Client: The target is a C-type lectin domain-containing protein from Eutheria, possibly one domain of a longer chain, and the binder is a nanobody. Residues are counted sequentially along each chain, not by an antibody numbering scheme.
Target sequence: CPSEWLKYQEKCYWFSNELKSWSDSYGYCLERNSHLVIIQDQFEMAFIQKNLKQSNYVWIGLNFTSQKRTWNWVDGSPFASKIFFIKGPATENSCAAIKGNKIYSETCSSVFKWICQFLSK
Starting nanobody: EVQLAESGGGLVEPGGSLRLSCAASGRTFSEYLIGWGRQAPGKQRELVATINTVGIEYYVDSVKGRFTISRDNAKNTVYLQMNSLKPEDTAVYYCNARLLRGSPGARPSWGQGTQVTVSS

Predicted starting complex, target first:
Amino acid sequence: CPSEWLKYQEKCYWFSNELKSWSDSYGYCLERNSHLVIIQDQFEMAFIQKNLKQSNYVWIGLNFTSQKRTWNWVDGSPFASKIFFIKGPATENSCAAIKGNKIYSETCSSVFKWICQFLSK
Amino acid sequence: EVQLAESGGGLVEPGGSLRLSCAASGRTFSEYLIGWGRQAPGKQRELVATINTVGIEYYVDSVKGRFTISRDNAKNTVYLQMNSLKPEDTAVYYCNARLLRGSPGARPSWGQGTQVTVSS
């Protein structure tokens, strides 16, 4: 992984110190050949929580797509509701943030810290 | 590997509209995050808009409300509808493709570019 990025298994993670809207966070990661973090299981969530230094909301790469009217990860993977539960309403202006070990629906224009990710292999 | 061909550029008056097309061949188009970048003379290439495999769109602030990106997976084509064009939109526009689930650090594939000139 590049300098300032943390490695977990075959993935690299970058934790912002700034606050941005979901859309601006998404663009930030894209410009750095990465994407907003995709969390596949509880072990990955635990790693992320261990490395967060604050208790406020943090943007992740999950958003409610109005075309499909479903939650989707930014890589196109479907949201696995058996593993995670999203607290809050699902509307066309809804984006996902984490706080603790839980995922919340938040208004996409809210400004939070974010996490970028890419595969290291 | 995906190969990209842009078209639809040209000369247009301020306030006018153009529709750019990016046709793709090679691997399955539906698995790619597709985007548009632009480069004005003497400036670095900048991201303009992207659309992912499930239809999540991103726009840089300078084009929000004026540009619309869309994709037609049946035709392996992505469009950029550019409305209310301004002289500062003058640039070579490049299509790009990347796999978010694919090889990490893989550079985006870029097309050859199409010139857009906004001038009276």
Which part of the target does the binder face?

Consultant: A mixed surface. The target's helices offer Trp22, Ser23, Asp24, Tyr26, Gly27, Leu30 and Glu31. Its strands add Asn63, Thr65, Asn72, Trp73, Phe118 and Leu119, and its loops add Asn33 to His35, Gln67, Lys68, Val74 to Ser77, Ser120 and Lys121. So there are greasy and aromatic patches, an acidic spot at Asp75 and many polar groups. Both the structures and the outcomes discussed here are computed, judged at the modelled interface, and not measured.

Client: And how does the starting binder sit on it?

Consultant: Its CDR2 loop places Ile56 against the target's Trp22, Tyr26, Asn63, Thr65 and Val74, with Tyr58, Thr50, Val54 and Asn52 nearby. In its CDR3 loop, Leu100 meets His35 and Asp75, Arg101 meets Asp75, and the side chain of Arg98 hydrogen-bonds to the backbone of Leu30.

Client: Take I56T in CDR2 with R98M, G105Y and R107K in CDR3. Ile56 and Arg98 have the contacts just described, Gly105 grazes the target's Phe118 and Leu119, and Arg107 has no lasting contact. True or false: this mutant is predicted to bind less well than the current lead, the starting design?

Consultant: True, the prediction is weaker binding, so the start remains the current lead. Thr56 keeps Trp22 and gains a hydrogen bond with Asn63, but loses its other contacts. Met98 holds nothing, Tyr105 rests on Asn33, and Lys107 stays free. A likely factor is that Thr is smaller and more polar than Ile beside this greasy patch, though four mutations came together.

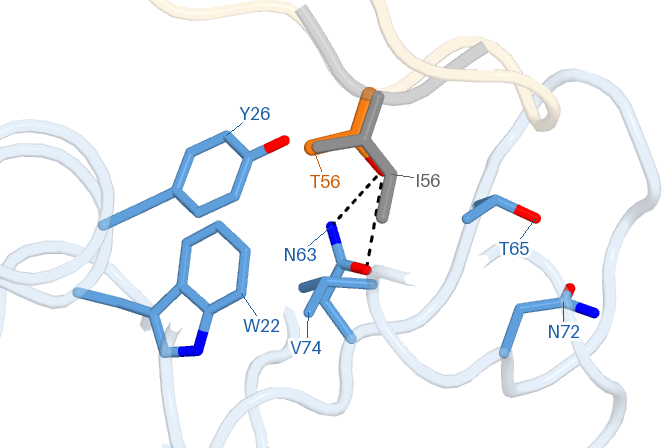
Close-up of I56T, with the old side chain in gray, the new one in orange and the target's Trp22, Tyr26, Asn63, Thr65, Asn72 and Val74 in blue. These views use one predicted model apiece and draw its polar contacts as dashes; the text follows the consensus of the predictions, so the two can differ.

Client: Next, P104R and A106Q in CDR3. Pro104 lies against the target's Lys121, and Ala106 touches nothing steadily. Is predicted binding lower or higher?

Consultant: Neither; it is essentially the same, and the start stays the current lead. Arg104 finds no lasting partner, and Gln106 only brushes Asn33 and Phe118. Losing one contact without a firm replacement may simply have little net effect.

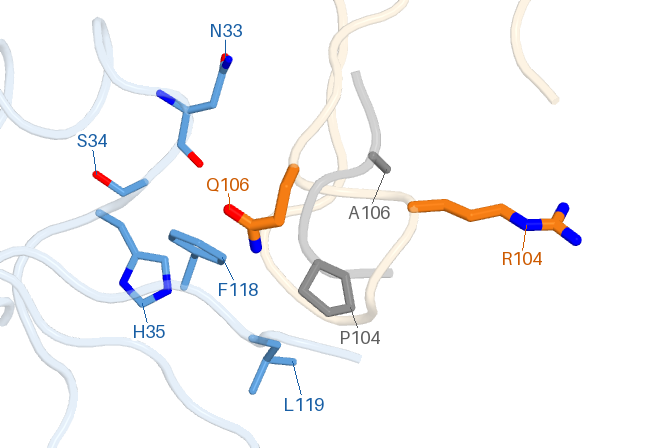
Close-up of P104R and A106Q, with the old binder laid onto the new model and the target's Asn33, Ser34, His35, Phe118 and Leu119 shown.

Client: Now the same P104R and A106Q, joined by V54S in CDR2 and R107P in CDR3. Val54 touches the target's Thr65, Lys68, Asn72 and Gly76; Arg107 is free. How does this mutant compare with the current lead in predicted affinity?

Consultant: It outperforms it, and all four mutations carry forward. Ser54 keeps only Asn72. Arg104 now lies on Leu119, and its side chain hydrogen-bonds to the backbone of Ser120. Gln106 and Pro107 skim Asn33. Arg101 gains hydrogen bonds to the backbone of Gly76 and to Ser77, while Ser103 pairs backbone to backbone with Leu119. Since position 54 loses contacts, the gain probably comes through CDR3. The previous mutant shows that P104R and A106Q alone do not deliver it, but V54S and R107P are not separated.

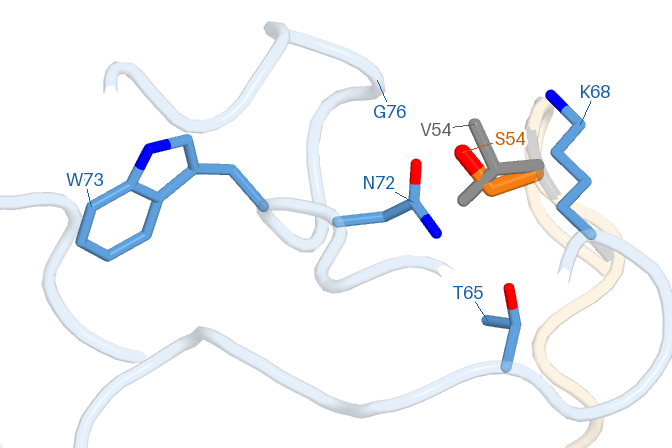
Close-up of V54S, with the target's Thr65, Lys68, Asn72, Trp73 and Gly76 shown.

Client: From that lead, consider T50S in CDR2 with L100F, R104E and P107F in CDR3. Thr50 rests on the target's Leu30, and the other three have the contacts already given. Is the mutant predicted to attach better than before?

Consultant: No, much less well, and the current lead stands. Ser50 hardly reaches Leu30. Phe100 keeps His35 and Asp75 and adds Leu30, Glu104 keeps Leu119 but not the hydrogen bond to Ser120, and Phe107 is free. Arg101 loses Asp75, Gly76 and Ser77. Losing that attraction between opposite charges at Asp75 is a plausible part of the drop.

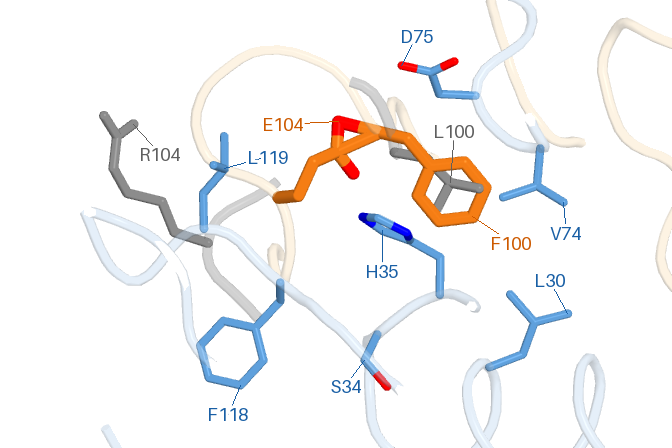
Close-up of L100F and R104E, with the target's Leu30, Ser34, His35, Val74, Asp75, Phe118 and Leu119 shown.

Client: What about S54Q in CDR2 with R101Q, S103L and R104F in CDR3? Ser54 touches the target's Asn72, Arg101 holds Asp75, Gly76 and Ser77, Ser103 pairs with Leu119, and Arg104 engages Leu119 and Ser120. How does it fare in the predictions?

Consultant: Much worse, so the current lead is unchanged. Gln54 hydrogen-bonds with Lys68 and meets Gly76, but Gln101 just grazes Leu119, Leu103 just grazes Lys121, and Phe104 shifts to Ser34 and His35. Thr50 loses Leu30, and Ile56 loses Trp22 and Tyr26. Gln carries no charge to attract Asp75, which likely contributes.

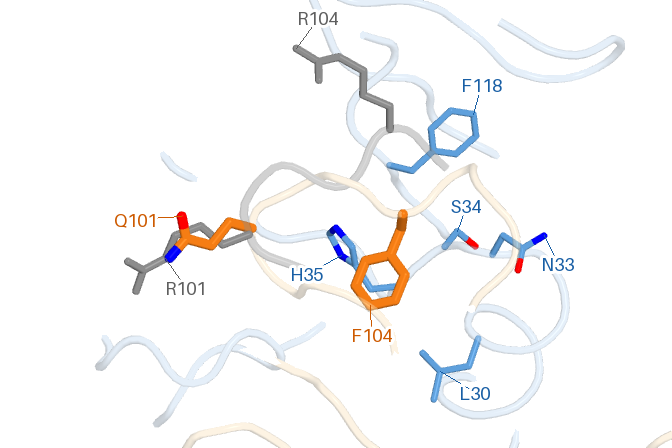
Close-up of R104F and R101Q, with the old binder laid onto the new model and the target's Leu30, Asn33, Ser34, His35 and Phe118 shown.

Client: Then N52W in CDR2 and Q106N in CDR3. The side chain of Asn52 hydrogen-bonds to the backbone of the target's Val74, and Gln106 skims Asn33. Does this improve the predicted fit at the interface?

Consultant: No, predicted binding worsens sharply, and the current lead stays. Trp52 lies on Val74 and hydrogen-bonds with Tyr26, while Asn106 touches nothing for long. Ser54 loses Asn72, and Arg101 loses its hydrogen bonds to Gly76 and Ser77. The large Trp may disturb its neighbors, though Q106N is not ruled out as a contributor.

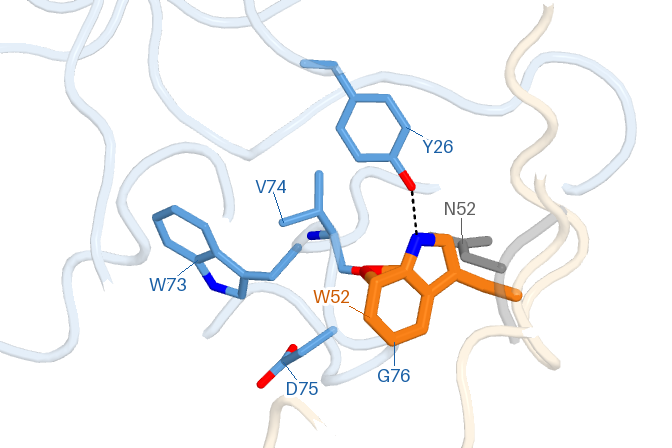
Close-up of N52W, with the target's Tyr26, Trp73, Val74, Asp75 and Gly76 shown.

Client: Consider L100V and G105F, both in CDR3. Leu100 covers the target's His35 and Asp75; Gly105 slightly touches Asn33 and Phe118. True or false: the mutant is predicted to bind better than the current lead?

Consultant: False; it is predicted to bind far less well, and the lead holds. Val100 keeps Asp75 but not His35, where Phe105 now sits, also touching Leu30. Ser103 gains contact with Leu119, but Arg98 loses its packing on Leu30, and Arg101 loses Asp75 and Gly76. Phe is far bulkier than Gly and may push these neighbors aside.

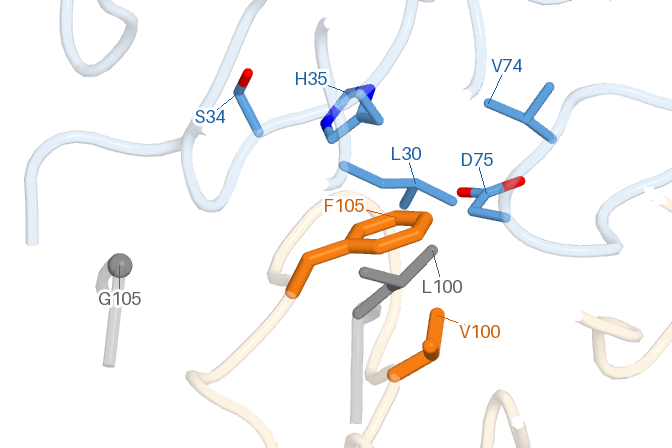
Close-up of G105F and L100V, with the old binder laid onto the new model and the target's Leu30, Ser34, His35, Val74 and Asp75 shown.

Client: Next, I34M in CDR1 and G102R in CDR3. Ile34 has no steady contact with the target, and Gly102 barely meets Leu119. Is predicted binding lower or higher?

Consultant: Higher, so both mutations join the current lead. The contacts do not explain it: Met34 still touches nothing on the target, Arg102 meets Leu119 as lightly as Gly did, and Ile56 even loses Tyr26. Neither mutation can be credited alone.

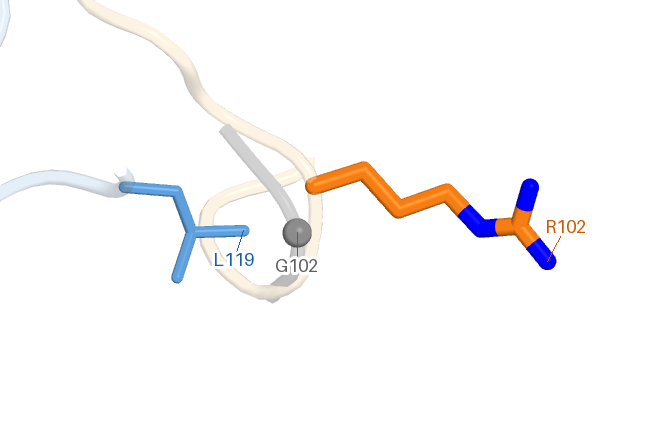
Close-up of G102R, with the target's Leu119 shown.

Client: With those in place, try S54T and Y58R in CDR2. Ser54 touches the target's Asn72, and Tyr58 covers Ser23, Tyr26 and Gly27. How does this mutant compare in predicted affinity?

Consultant: It falls short of the current lead, which is kept. The backbone of Thr54 hydrogen-bonds to Lys68. Arg58 reaches Trp22, Tyr26 and Val74 and hydrogen-bonds with Asn63. Leu47, Thr50 and Ile56 each gain a contact, but Ile56 loses Trp22 and Asn63, and Asn52 loses Val74. Arg58 probably takes over space that Ile56 used.

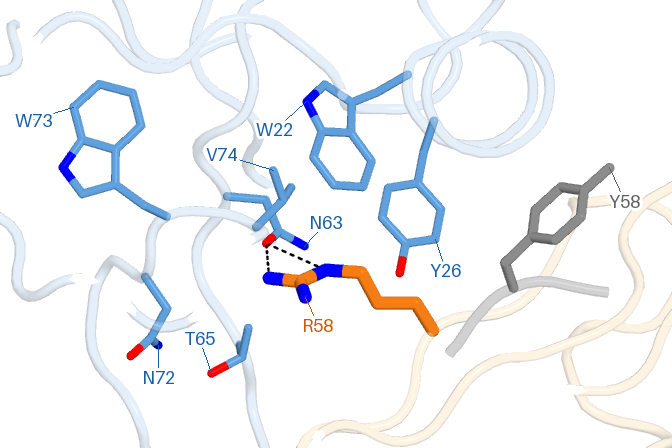
Close-up of Y58R, with the target's Trp22, Tyr26, Asn63, Thr65, Asn72, Trp73 and Val74 shown.

Client: What of T50D and I56T in CDR2 with L100V and G105T in CDR3? Thr50 rests on the target's Leu30, Ile56 on Trp22, Asn63 and Thr65, and Leu100 on His35 and Asp75; Gly105 skims Asn33 and Phe118. Is it predicted to attach better?

Consultant: No, far less well, and the current lead remains. Asp50 keeps Leu30 and hydrogen-bonds with Tyr26. Thr56 keeps Trp22 and hydrogen-bonds with Asn63, Val100 keeps both partners, and Thr105 makes only light contacts. Lys64 gains a salt bridge with Asp24, but Arg101 loses Asp75. As before, a small polar residue at 56 probably suits the greasy surface poorly.

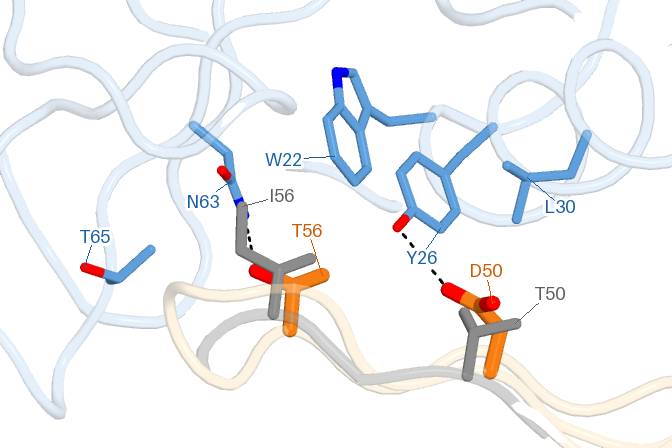
Close-up of I56T and T50D, with the target's Trp22, Tyr26, Leu30, Asn63 and Thr65 shown.

Client: And S54A in CDR2 with R102Y, G105D and P107I in CDR3? Ser54 touches the target's Asn72; the other three make only slight contacts, with Leu119, with Asn33 and Phe118, and with Asn33 in turn. How does it fare in the predictions?

Consultant: Worse, so nothing is carried forward. Ala54 keeps Asn72, Tyr102 and Ile107 still barely make contact, and Asp105 has none. Ile56 regains Tyr26 and Lys64 pairs with Asp24, yet Ser103 loses its backbone pairing with Leu119 and Arg104 loses its packing there. That weaker hold on Leu119 may explain the result, but no single mutation can be blamed.

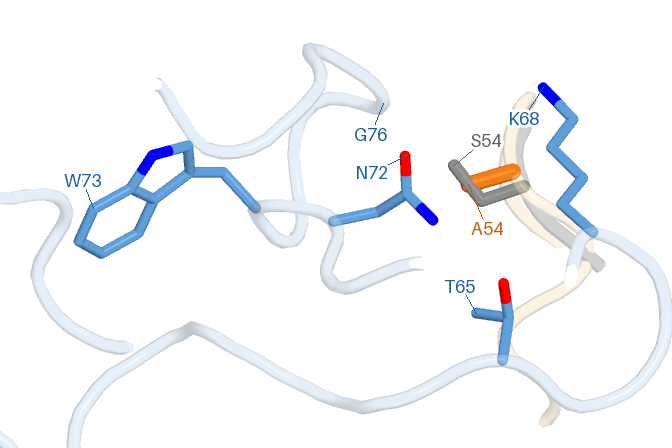
Close-up of S54A, with the target's Thr65, Lys68, Asn72, Trp73 and Gly76 shown.

Client: Consider S54K in CDR2 and L100I in CDR3, replacing a contact with the target's Asn72 and one with His35 and Asp75. Does this improve the predicted fit?

Consultant: No, predicted binding worsens, and the current lead stays. Lys54 moves to Gly76, while Ile100 keeps both of Leu100's partners. Leu33 gains Leu30, Thr50 a hydrogen bond with Tyr26, and Ile56 Asn72. Against that, Asn52 loses Val74, and Ile56 loses Trp22 and Asn63. A positive charge near the target's Lys68 may be unwelcome, but the contacts do not settle it.

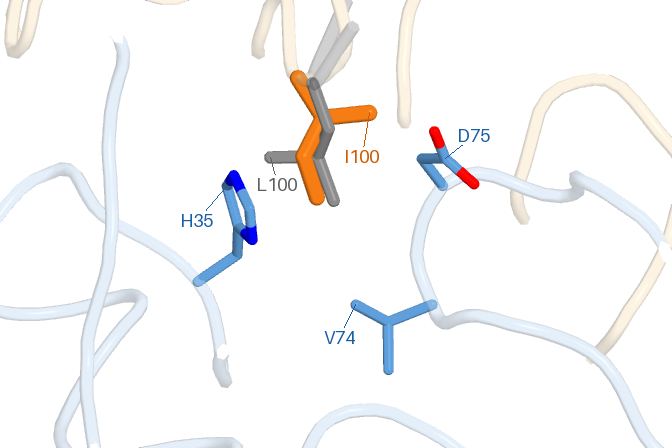
Close-up of L100I, with the target's His35, Val74 and Asp75 shown.

Client: Now T50F and I56L, both in CDR2. Thr50 rests on the target's Leu30; Ile56 meets Trp22, Asn63 and Thr65. True or false: this mutant is predicted to bind just as well as the current lead?

Consultant: False; it is predicted to bind far less well, and the lead is unchanged. Phe50 covers Tyr26 and Leu30, Leu56 loses Thr65, and Tyr58 loses Tyr26. The bulk of Phe50 probably crowds Tyr58 away from Tyr26.

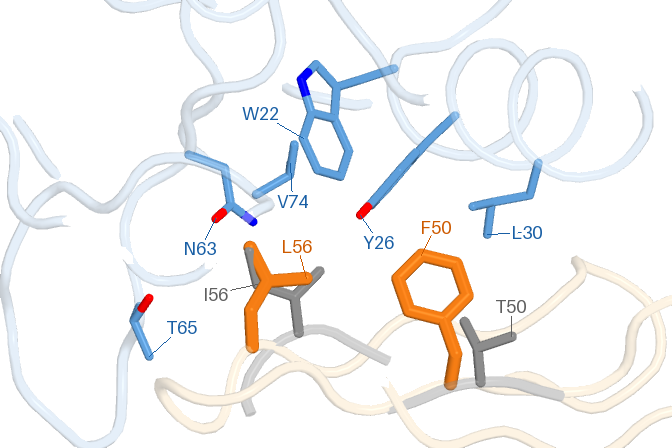
Close-up of I56L and T50F, with the target's Trp22, Tyr26, Leu30, Asn63, Thr65 and Val74 shown.

Client: Then N52Y, I56F and Y58F in CDR2 with R102V in CDR3. Asn52 holds the backbone of the target's Val74, Ile56 and Tyr58 have the contacts already given, and Arg102 grazes Leu119. Is predicted binding lower or higher?

Consultant: Lower, and the current lead stands. Tyr52 meets Asp75 and Gly76, with its side chain hydrogen-bonded to the backbone of Asp75. Phe56 keeps Trp22 and adds Tyr26 but drops Asn63 and Thr65. Phe58 matches Tyr58's contacts, and Val102 matches Arg102's. Leu33, Leu47 and Thr50 each gain a contact, whereas Ser54 loses Asn72 and Arg101 loses Asp75. Larger rings at 52 and 56 may displace neighbors.

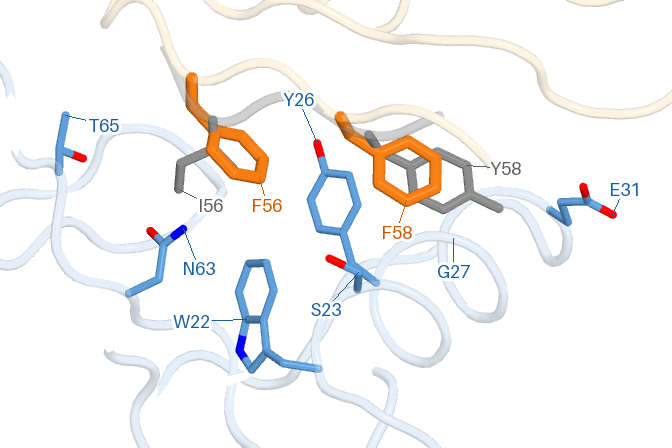
Close-up of I56F and Y58F, with the target's Trp22, Ser23, Tyr26, Gly27, Glu31, Asn63 and Thr65 shown.

Client: Next, L100A, R104L, G105S and P107E, all in CDR3. Leu100 covers the target's His35 and Asp75, Arg104 engages Leu119 and Ser120, and Gly105 and Pro107 make slight contacts. How does this compare in predicted affinity?

Consultant: It falls far short of the current lead, which is kept. Ala100 keeps only Asp75, Leu104 swaps its partners for His35, Ser105 meets Phe118, and Glu107 still skims Asn33. Arg98 loses Leu30 entirely, and Tyr58 loses Ser23. Ala is probably too small to cover what Leu100 covers.

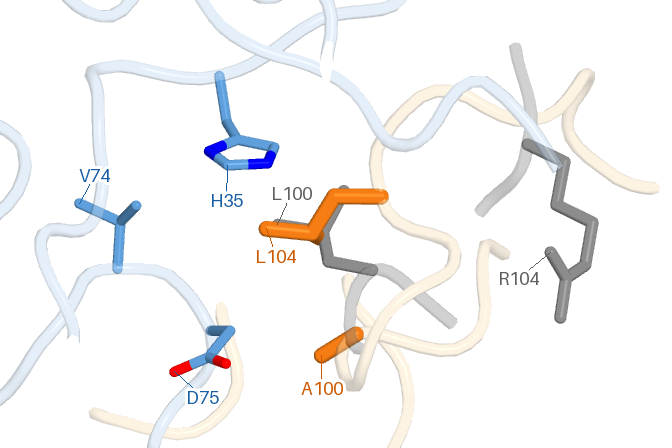
Close-up of R104L and L100A, with the old binder laid onto the new model and the target's His35, Val74 and Asp75 shown.

Client: What about I56V in CDR2 with R104L in CDR3? Ile56 meets the target's Trp22, Asn63 and Thr65, and Arg104 engages Leu119 and Ser120. Is it predicted to attach better?

Consultant: No, less well, so the current lead remains. Val56 keeps only Trp22. Leu104 lies on Leu119 and Lys121 but cannot hydrogen-bond to Ser120 through its side chain. Leu33 gains Leu30, while Asn52 loses Val74 and Ser54 loses Asn72. Val is smaller than Ile, which likely accounts for some of the lost contact.

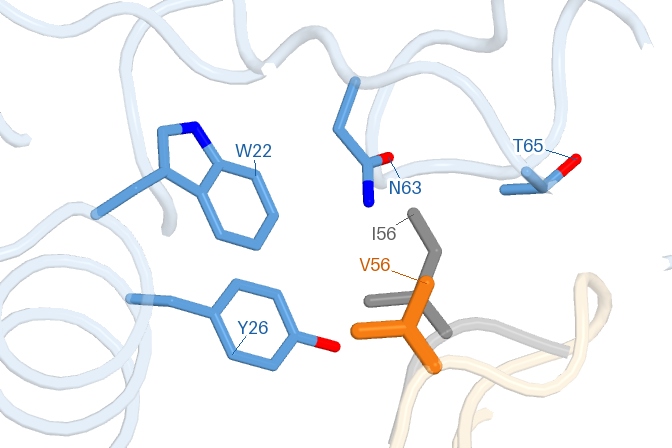
Close-up of I56V, with the target's Trp22, Tyr26, Asn63 and Thr65 shown.

Client: Finally, E57I in CDR2 and S103N in CDR3. Glu57 has no steady contact with the target, and Ser103 pairs backbone to backbone with Leu119. How does this mutant fare in the predictions?

Consultant: Better, and both mutations are carried forward. Asn103 keeps the pairing with Leu119, and its side chain adds a hydrogen bond to the backbone of Asn33. Ile57 still touches nothing on the target. Leu33 gains Leu30 and Ile56 regains Tyr26. The longer polar side chain of Asn103 is a likely contributor, but E57I is not tested separately.

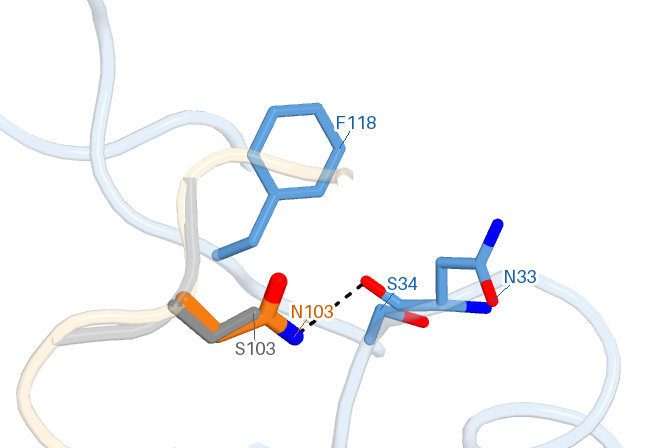
Close-up of S103N, with the target's Asn33, Ser34 and Phe118 shown.

Client: Which design stands at the end?

Consultant: That last mutant is the best overall, and it is predicted to bind far better than the start. It carries I34M, V54S, E57I, G102R, S103N, P104R, A106Q and R107P.
Final nanobody: EVQLAESGGGLVEPGGSLRLSCAASGRTFSEYLMGWGRQAPGKQRELVATINTSGIIYYVDSVKGRFTISRDNAKNTVYLQMNSLKPEDTAVYYCNARLLRRNRGQPPSWGQGTQVTVSS

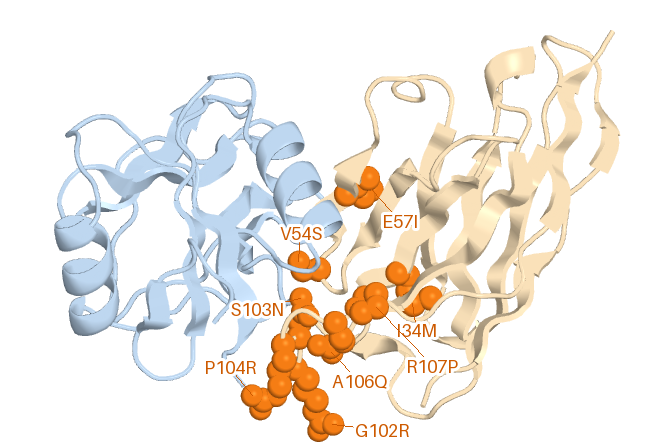
The whole final complex, with the target in pale blue, the binder in pale orange and the side chains that differ from the start as orange spheres.

Client: So what does this target want from a binder?

Consultant: The predictions favor a greasy, mid-sized side chain at binder position 56, against the target's Trp22, Tyr26, Asn63, Thr65 and Val74. Ile is kept there over Thr, Val, Leu and Phe, though each was tried alongside other mutations. Tyr58 beside Ser23, Tyr26 and Gly27, and small Thr50 on Leu30, are also worth keeping. Asn52 suits the backbone of Val74 better than the bulky Trp or Tyr mutants do.

Client: And in CDR3?

Consultant: Keep Leu100 on His35 and Asp75, and a positive Arg101 facing the acidic Asp75. Arg98 reaches the backbone of Leu30, Arg104 reaches Leu119 and Ser120, and a polar Asn103 serves Asn33 and Leu119. Position 105 looks best left as Gly, since every larger residue tried there sits in a weaker mutant.

Client: What should be avoided?

Consultant: Bulky rings at 50 and 52, loss of the positive charge at 101, and trading Arg104 for an acidic or greasy residue. Ser54 belongs to the best design, but its own benefit is unproven, as are those of Met34, Ile57 and Arg102, which have little or no contact with the target. One weakness remains: the binder's Asp61 sits near the target's Asp24, and like charges repel.